Side chain replacements in a nanobody against an HRDC domain-containing protein

Target, an HRDC domain-containing protein from Pseudomonadota: MSRRQAGHFDDPDSERLWEALRSCRRRIAEEQGVPPYVIFHDTTLMAMVEARPRSLSEMSGISGVGARKLELYGGEFIAAIAEHEIGYEDPP

Starting nanobody, numbered sequentially along its chain: QVQLQESGGGLVQAGGSLRLSCAASGRTNSDYIIGWFRKAPGKEREFVAAIIWDTDFAYYADSVKGRFAFSRDNAKNTVYLQMNSLKPEDTAVYYCVAKDISYGSRSRGGRKRYWGQGTQVTVSS

Structure prediction before any mutation:
């Protein structure tokens, strides 16, 4: 149903993580009544896909994640990444 | 190659407890995320909980927070999911899953997820 033929990442697993992080951002942005880029820019989310931070310390090293945004949103995005890492996509 | 063996499922009355085990064999000294998904008839597979092996940092779905808890035994390469205050809604086949999340983020997008065969948990009212 939601299969993509091309996207920001050639790796399908990374593309699914990208989509999950965008969904997480959209939910928070809607709750706060702000545009999504106020939460994090696309480039910041893409850096999260590449680094897949596992802790607030690792998250703090990502460009675009300042101390305030880390405090406000860091835990929620780390949780989204962790849930994705063990994912429920079809096993081989 | 990692192999996962689940155990600890069964039939229990509402309000009761079970402890699931997931034994991992073939694991090297890599950092793993290990967790549980569950599948009930007519529903999509649902994330339950996960733990990062080396840090003991655990994540729980909202529906199980406060009722389910991880523990582990490094000598046996086993994680445990203590399930307390069980509800009929917890009835499902529970699958253990693991993925190597060690340093080297570029390669993590292509790493294999390992799944167990599942263990049935049935909670009667």
């Amino acid at each position: 149903m939601s299969r993509r033929q091309a996207g920001h990442f050639d790796d399908p697993d990374s593309e699914r993580l990208w989509e999950a992080l965008r969904s997480c951002r959209r939910r928070i942005a809607e709750e706060q009544g702000v545009p999504p880029y106020v939460i994090f820019h696309d480039t910041t989310l893409m850096a999260m896909v590449e680094a897949r931070p596992r802790s607030l310390s690792e998250m703090s090293g990502i460009s675009g994640v300042g101390a305030r945004k880390l405090e406000l949103y860091g835990g929620e995005f780390i949780a989204a990444i962790a849930e994705h890492e063990i994912g429920y996509e079809d096993p081989p | 190659q990692v192999q996962l063996q689940e155990s600890g499922g069964g039939l229990v009355q509402a309000g009761g407890s079970l402890r699931l085990s997931c034994a991992a064999s073939g694991r090297t000294n890599s950092d793993y995320i290990i967790g549980w998904f569950r599948k009930a008839p007519g529903k999509e597979r649902e994330f339950v909980a996960a733990i990062i092996w080396d840090t003991d940092f655990a994540y729980y779905a909202d529906s199980v927070k406060g009722r389910f808890a991880f523990s582990r035994d490094n000598a046996k390469n086993t994680v445990y999911l203590q399930m307390n205050s069980l509800k009929p809604e917890d009835t499902a086949v529970y699958y253990c899953v693991a993925k190597d999340i060690s340093y080297g983020s570029r390669s993590r997008g292509g790493r294999k997820r390992y799944w167990g065969q599942g263990t049935q948990v049935t909670v009667s009212s």

The site comprised a target helix bearing Ala82, Glu85 and Ile86, the tail beyond it, and a loop bearing Arg52 and Arg54. The nanobody met it with all three CDR loops and several framework residues. All structures and binding effects here were predicted by computer, and none is an experimental finding. Each variant was compared with the working design, the best so far.

The first variant had methionine in place of Gly35 (CDR1), which grazed target Ile86, and lysine in place of Arg108 (CDR3), which hydrogen-bonded to the backbone of target Ala51 and Arg52. This yielded a binder predicted to grip far less firmly. No reliable binding arrangement emerged, and neither replacement could be blamed individually.

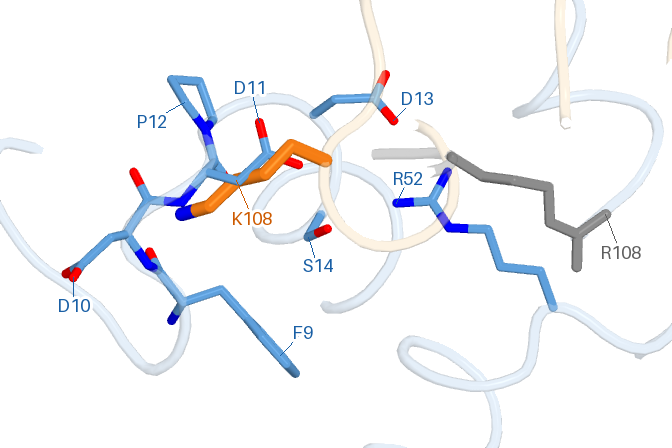
Lysine in place of Arg108, overlaid on the earlier design's pose near target Asp10, Asp13 and Arg52, with the old side chain gray, the new one orange and target residues blue. Dashes in these pictures mark polar contacts in a single prediction; the description keeps to bonds found in a majority of the models.

Next came tyrosine in place of Ile52 (CDR2), which lay against target Arg54, and proline in place of Ser105 (CDR3), which brushed target Glu50. For this binder, the pair was predicted to help binding, and it entered the working design. The nanobody shifted, with Tyr52 reaching target Ala82 as well as Arg54, and Pro105 resting on target Arg52. Both rings may have covered more surface, though their contributions were not separated.

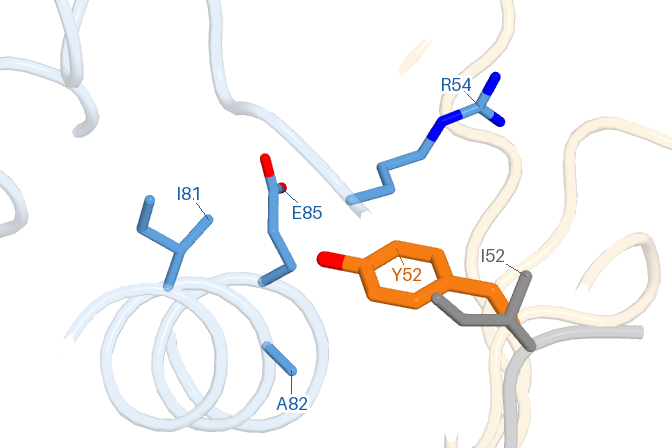
Tyrosine in place of Ile52, with target Arg54, Ile81, Ala82 and Glu85.

Another variant put asparagine in place of Ile101 (CDR3), then in light contact with target Arg54 and Glu85. Basically, this pushed predicted binding downward. Asparagine touched them just as lightly, and the binder's Lys99 and Arg111 lost polar links to target Glu85. A short amide probably suited the hydrocarbon stems of these target side chains poorly.

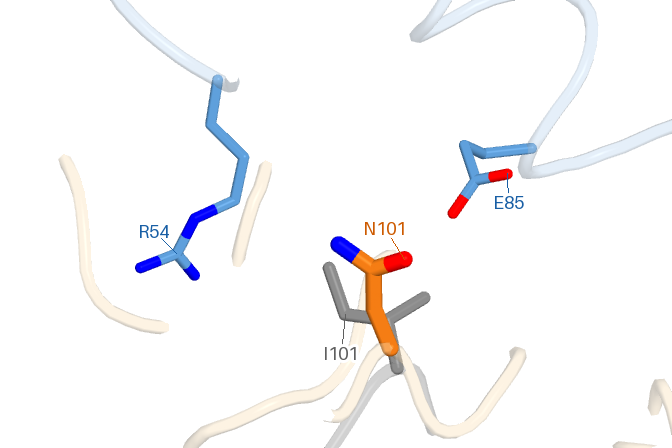
Asparagine in place of Ile101, with target Arg54 and Glu85.

Leucine in place of Ile33 (CDR1), which nestled against target Ala82, Glu85 and Ile86, was paired with tyrosine in place of Arg111 (CDR3), which formed a salt bridge with target Glu85. When introduced, they impaired predicted binding. The complex could not be modelled with confidence; the altered branching, the lost charge or both might have been responsible.

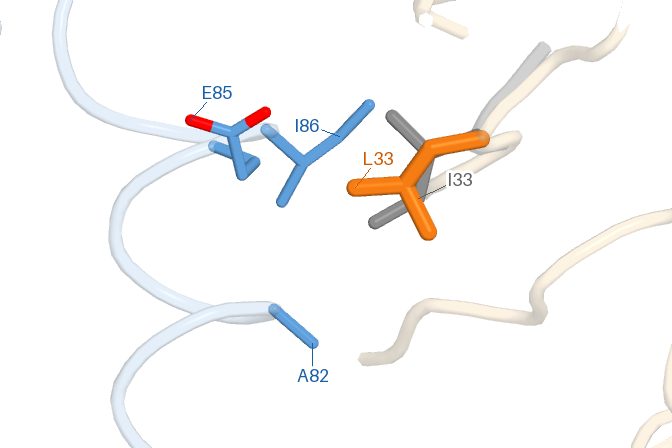
Leucine in place of Ile33, with target Ala82, Glu85 and Ile86.

Leucine in place of Gly35, at the edge of target Ile86, yielded a binder expected to grip less firmly. Leucine did pack against Ile86, but the binder's Ile33 lost that contact, and its Phe37 and Phe47 lost contacts along the same helix. The added side chain seemed to displace its neighbours.

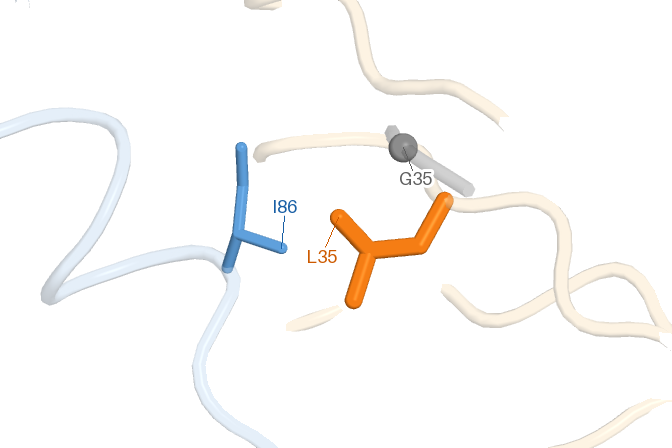
Leucine in place of Gly35, with target Ile86.

One variant combined tyrosine in place of Ile33, on the target helix, with lysine in place of Tyr52, against target Arg54 and Ala82. For this binder, the combination greatly hindered predicted binding. Its position on the target became uncertain. Crowding at the helix and a positive charge beside target Arg54 were both plausible causes.

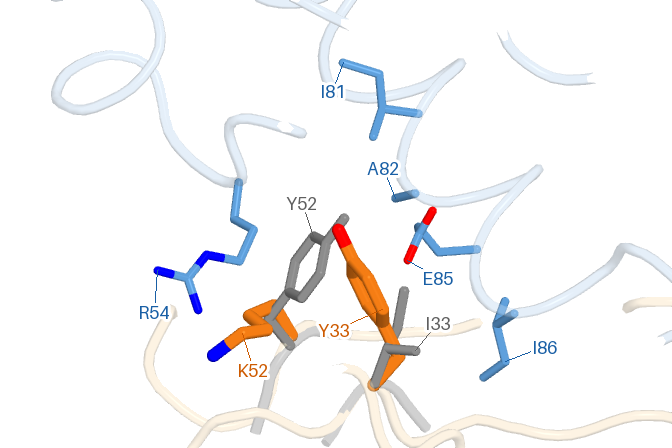
Tyrosine in place of Ile33 and lysine in place of Tyr52, with target Arg54, Ala82, Glu85 and Ile86.

Threonine in place of Gly35, which only skimmed target Ile86, pushed computed binding sharply downward. No dependable complex was obtained. The position apparently tolerated side chains poorly, although size alone could not explain why threonine fared worse than leucine.

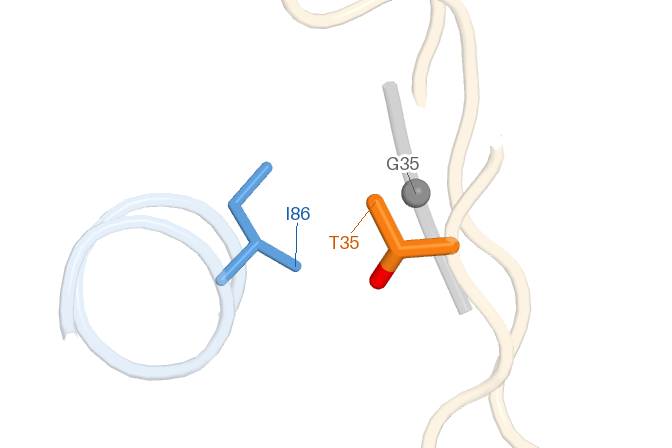
Threonine in place of Gly35, with target Ile86.

Proline in place of Ala50 (CDR2), which sat against target Ile86, impaired predicted binding when introduced. The model offered no trustworthy contacts to inspect. Proline lacks a backbone amide hydrogen and may have distorted the strand supporting this contact.

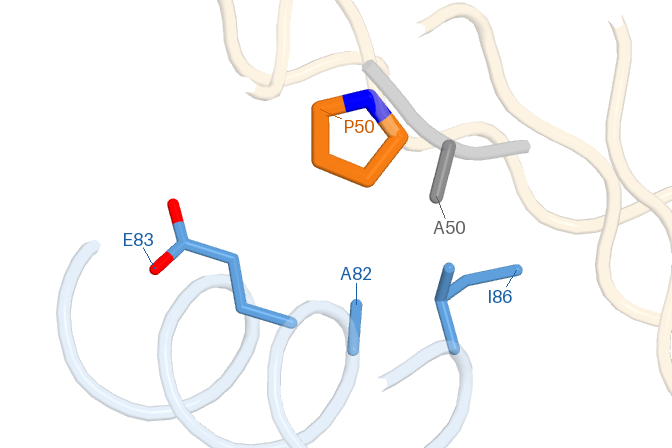
Proline in place of Ala50, with target Ala82, Glu83 and Ile86.

Glutamine in place of Ile33, the neighbour of target Ala82, Glu85 and Ile86, yielded a binder predicted to hold the target far less firmly. Its placement was unresolved. A flexible, polar side chain was presumably a poor match for this largely nonpolar patch.

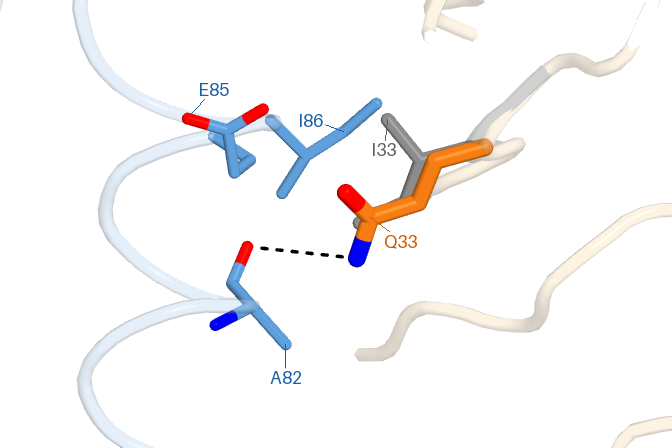
Glutamine in place of Ile33, with target Ala82, Glu85 and Ile86.

Phenylalanine in place of Ile33 put a ring at the same helix contact. For this binder, it severely hindered modelled binding, leaving no convincing arrangement. Since phenylalanine is also hydrophobic, the position probably depended on isoleucine's compact, branched shape as well as its greasiness.

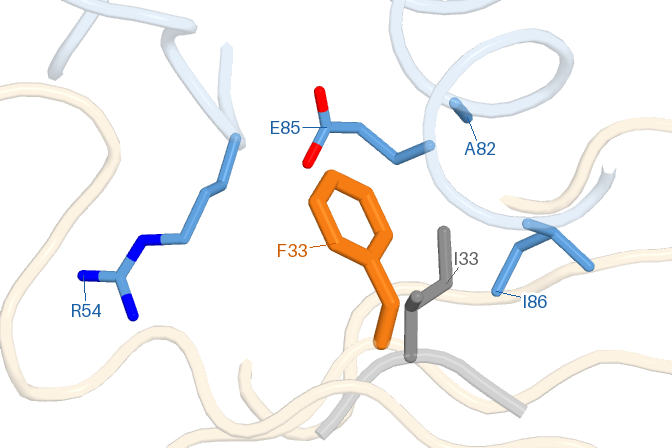
Phenylalanine in place of Ile33, with target Arg54, Ala82, Glu85 and Ile86.

Glutamate in place of Tyr52, which covered target Arg54 and Ala82, came with asparagine in place of the binder's Asp54 (CDR2), a salt-bridge partner of target Arg54. Basically, they pushed predicted binding far downward. No clear binding mode remained. As in the lysine variant, losing the ring may have mattered, but neither variant tested that alone.

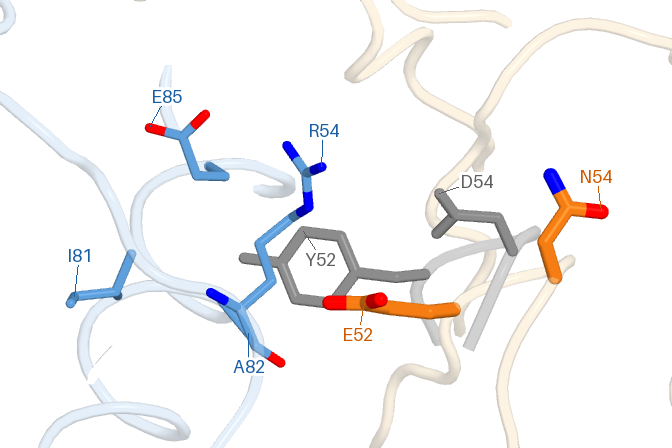
Glutamate in place of Tyr52 and asparagine in place of Asp54, with target Arg54, Ile81, Ala82 and Glu85.

Leucine in place of Ile101, which was loosely touching target Arg54 and Glu85, greatly improved predicted binding and joined the working design. Leucine packed against both, while the binder's Lys99 settled onto target Glu85 and its Arg111 paired with target Asp13. Branching farther from the backbone probably let leucine reach stems that isoleucine and asparagine had only grazed.

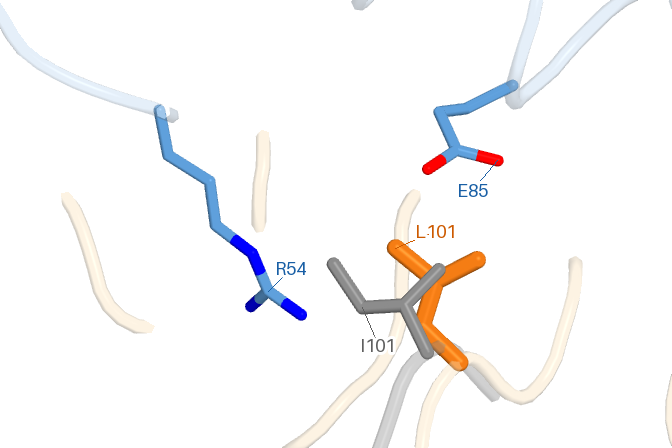
Leucine in place of Ile101, with target Arg54 and Glu85.

Valine in place of Ile34 (CDR1), marginally touching target Ile86, accompanied tyrosine in place of Arg106 (CDR3), then salt-bridged to target Asp11. The resulting binder was predicted to grip less firmly. Tyrosine still touched Asp11 but could not pair with its charge, and the binder's Ala50 lost contact with target Ile86. Either loss might have contributed.

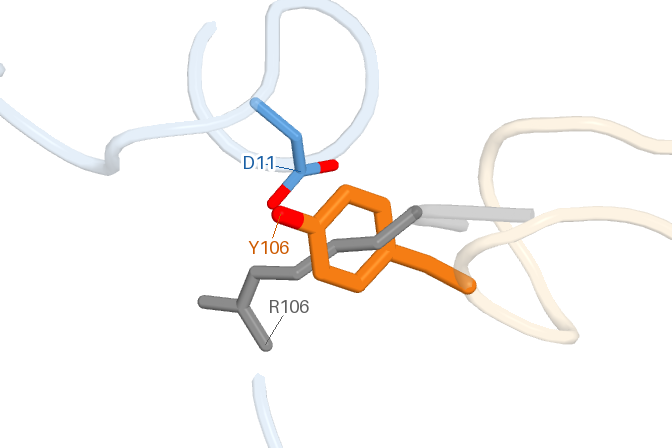
Tyrosine in place of Arg106, with target Asp11.

Arginine in place of the binder's Asp54, which paired with target Arg54, came with alanine in place of Gly109 (CDR3), which had no lasting target contact. For this binder, the pair helped predicted binding and was kept in the working design. The new arginine lay near target Arg54, a like charge, but formed a salt bridge with target Glu58. The binder's Tyr52 and Thr55 gained hydrogen bonds to the target backbone. These gains perhaps outweighed the repulsion, though Ala109, still without steady contact, could have acted indirectly.

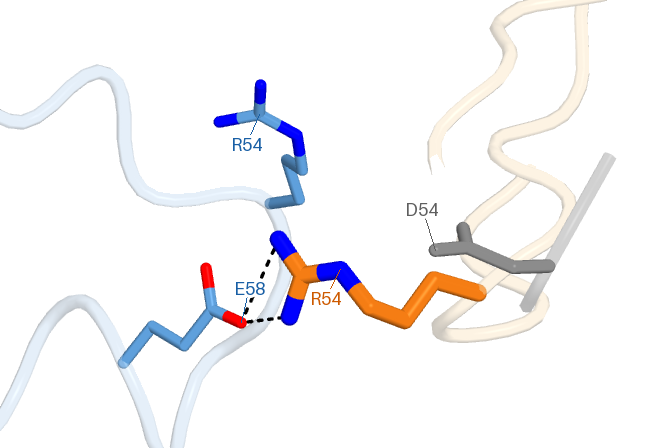
Arginine in place of Asp54, with target Arg54 and Glu58.

Threonine in place of Arg113 (CDR3), which bonded to the backbone of target Ile86 and formed a salt bridge with target Glu89, pushed expected binding downward. Threonine made a hydrogen bond to the backbone of target Tyr88 instead, but likely lacked the reach and charge that suited the acidic tail.

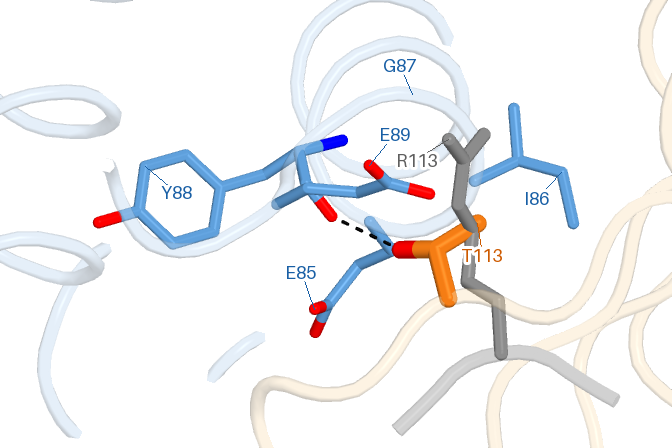
Threonine in place of Arg113, with target Ile86, Tyr88 and Glu89.

Alanine in place of Tyr59 (CDR2), which touched target Ala79 and hydrogen-bonded to target Glu83, improved predicted binding when introduced and was retained. Alanine kept only the Ala79 contact, but framework Phe37 and Phe47 regained target Gly87 and Glu83, respectively. Removing the ring may have let the framework sit closer to the helix.

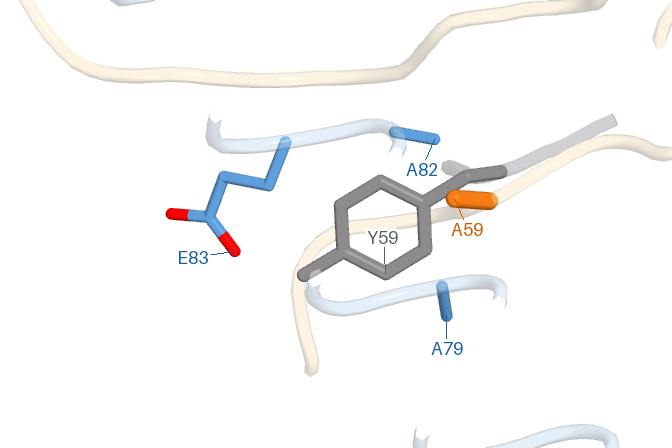
Alanine in place of Tyr59, with target Ala79, Ala82 and Glu83.

The best design overall carried Tyr52, Arg54, Ala59, Leu101, Pro105 and Ala109. It had a confidently modelled interface and was predicted to bind far better than the starting nanobody.

Final sequence: QVQLQESGGGLVQAGGSLRLSCAASGRTNSDYIIGWFRKAPGKEREFVAAIYWRTDFAAYADSVKGRFAFSRDNAKNTVYLQMNSLKPEDTAVYYCVAKDLSYGPRSRAGRKRYWGQGTQVTVSS

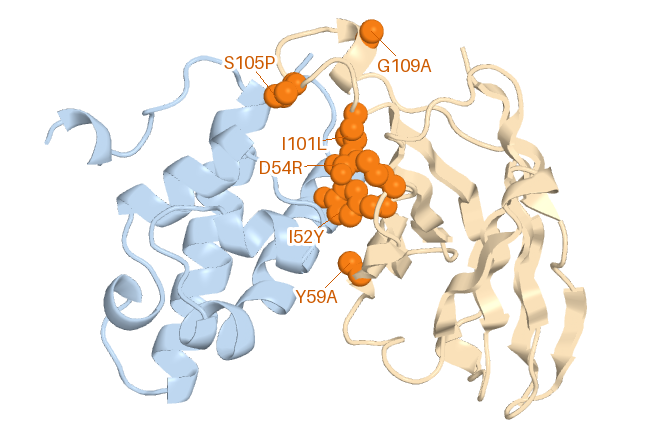
The final complex, with the target pale blue, the binder pale orange and side chains differing from the start as orange spheres.

The predictions favored a snug hydrophobic seat for target Ile86, built from the binder's Ile33, Phe37, Phe47, Ala50 and Val97, with glycine at binder position 35 and a small residue at 59. They favored leucine at binder position 101 against target Arg54 and Glu85. Tyr52, Arg54 and Pro105 in the binder also belonged to favored variants, though none was tested alone. Around this core, the models paired binder arginines with target acids: Arg54 with Glu58, Arg106 with Asp10 and Asp11, Arg111 with Asp90, and Arg113 with Glu89. They argued against aromatic or polar replacements at binder position 33, added bulk at 35, proline at 50, a short polar residue at 101, and trading Arg113 for a short, neutral side chain.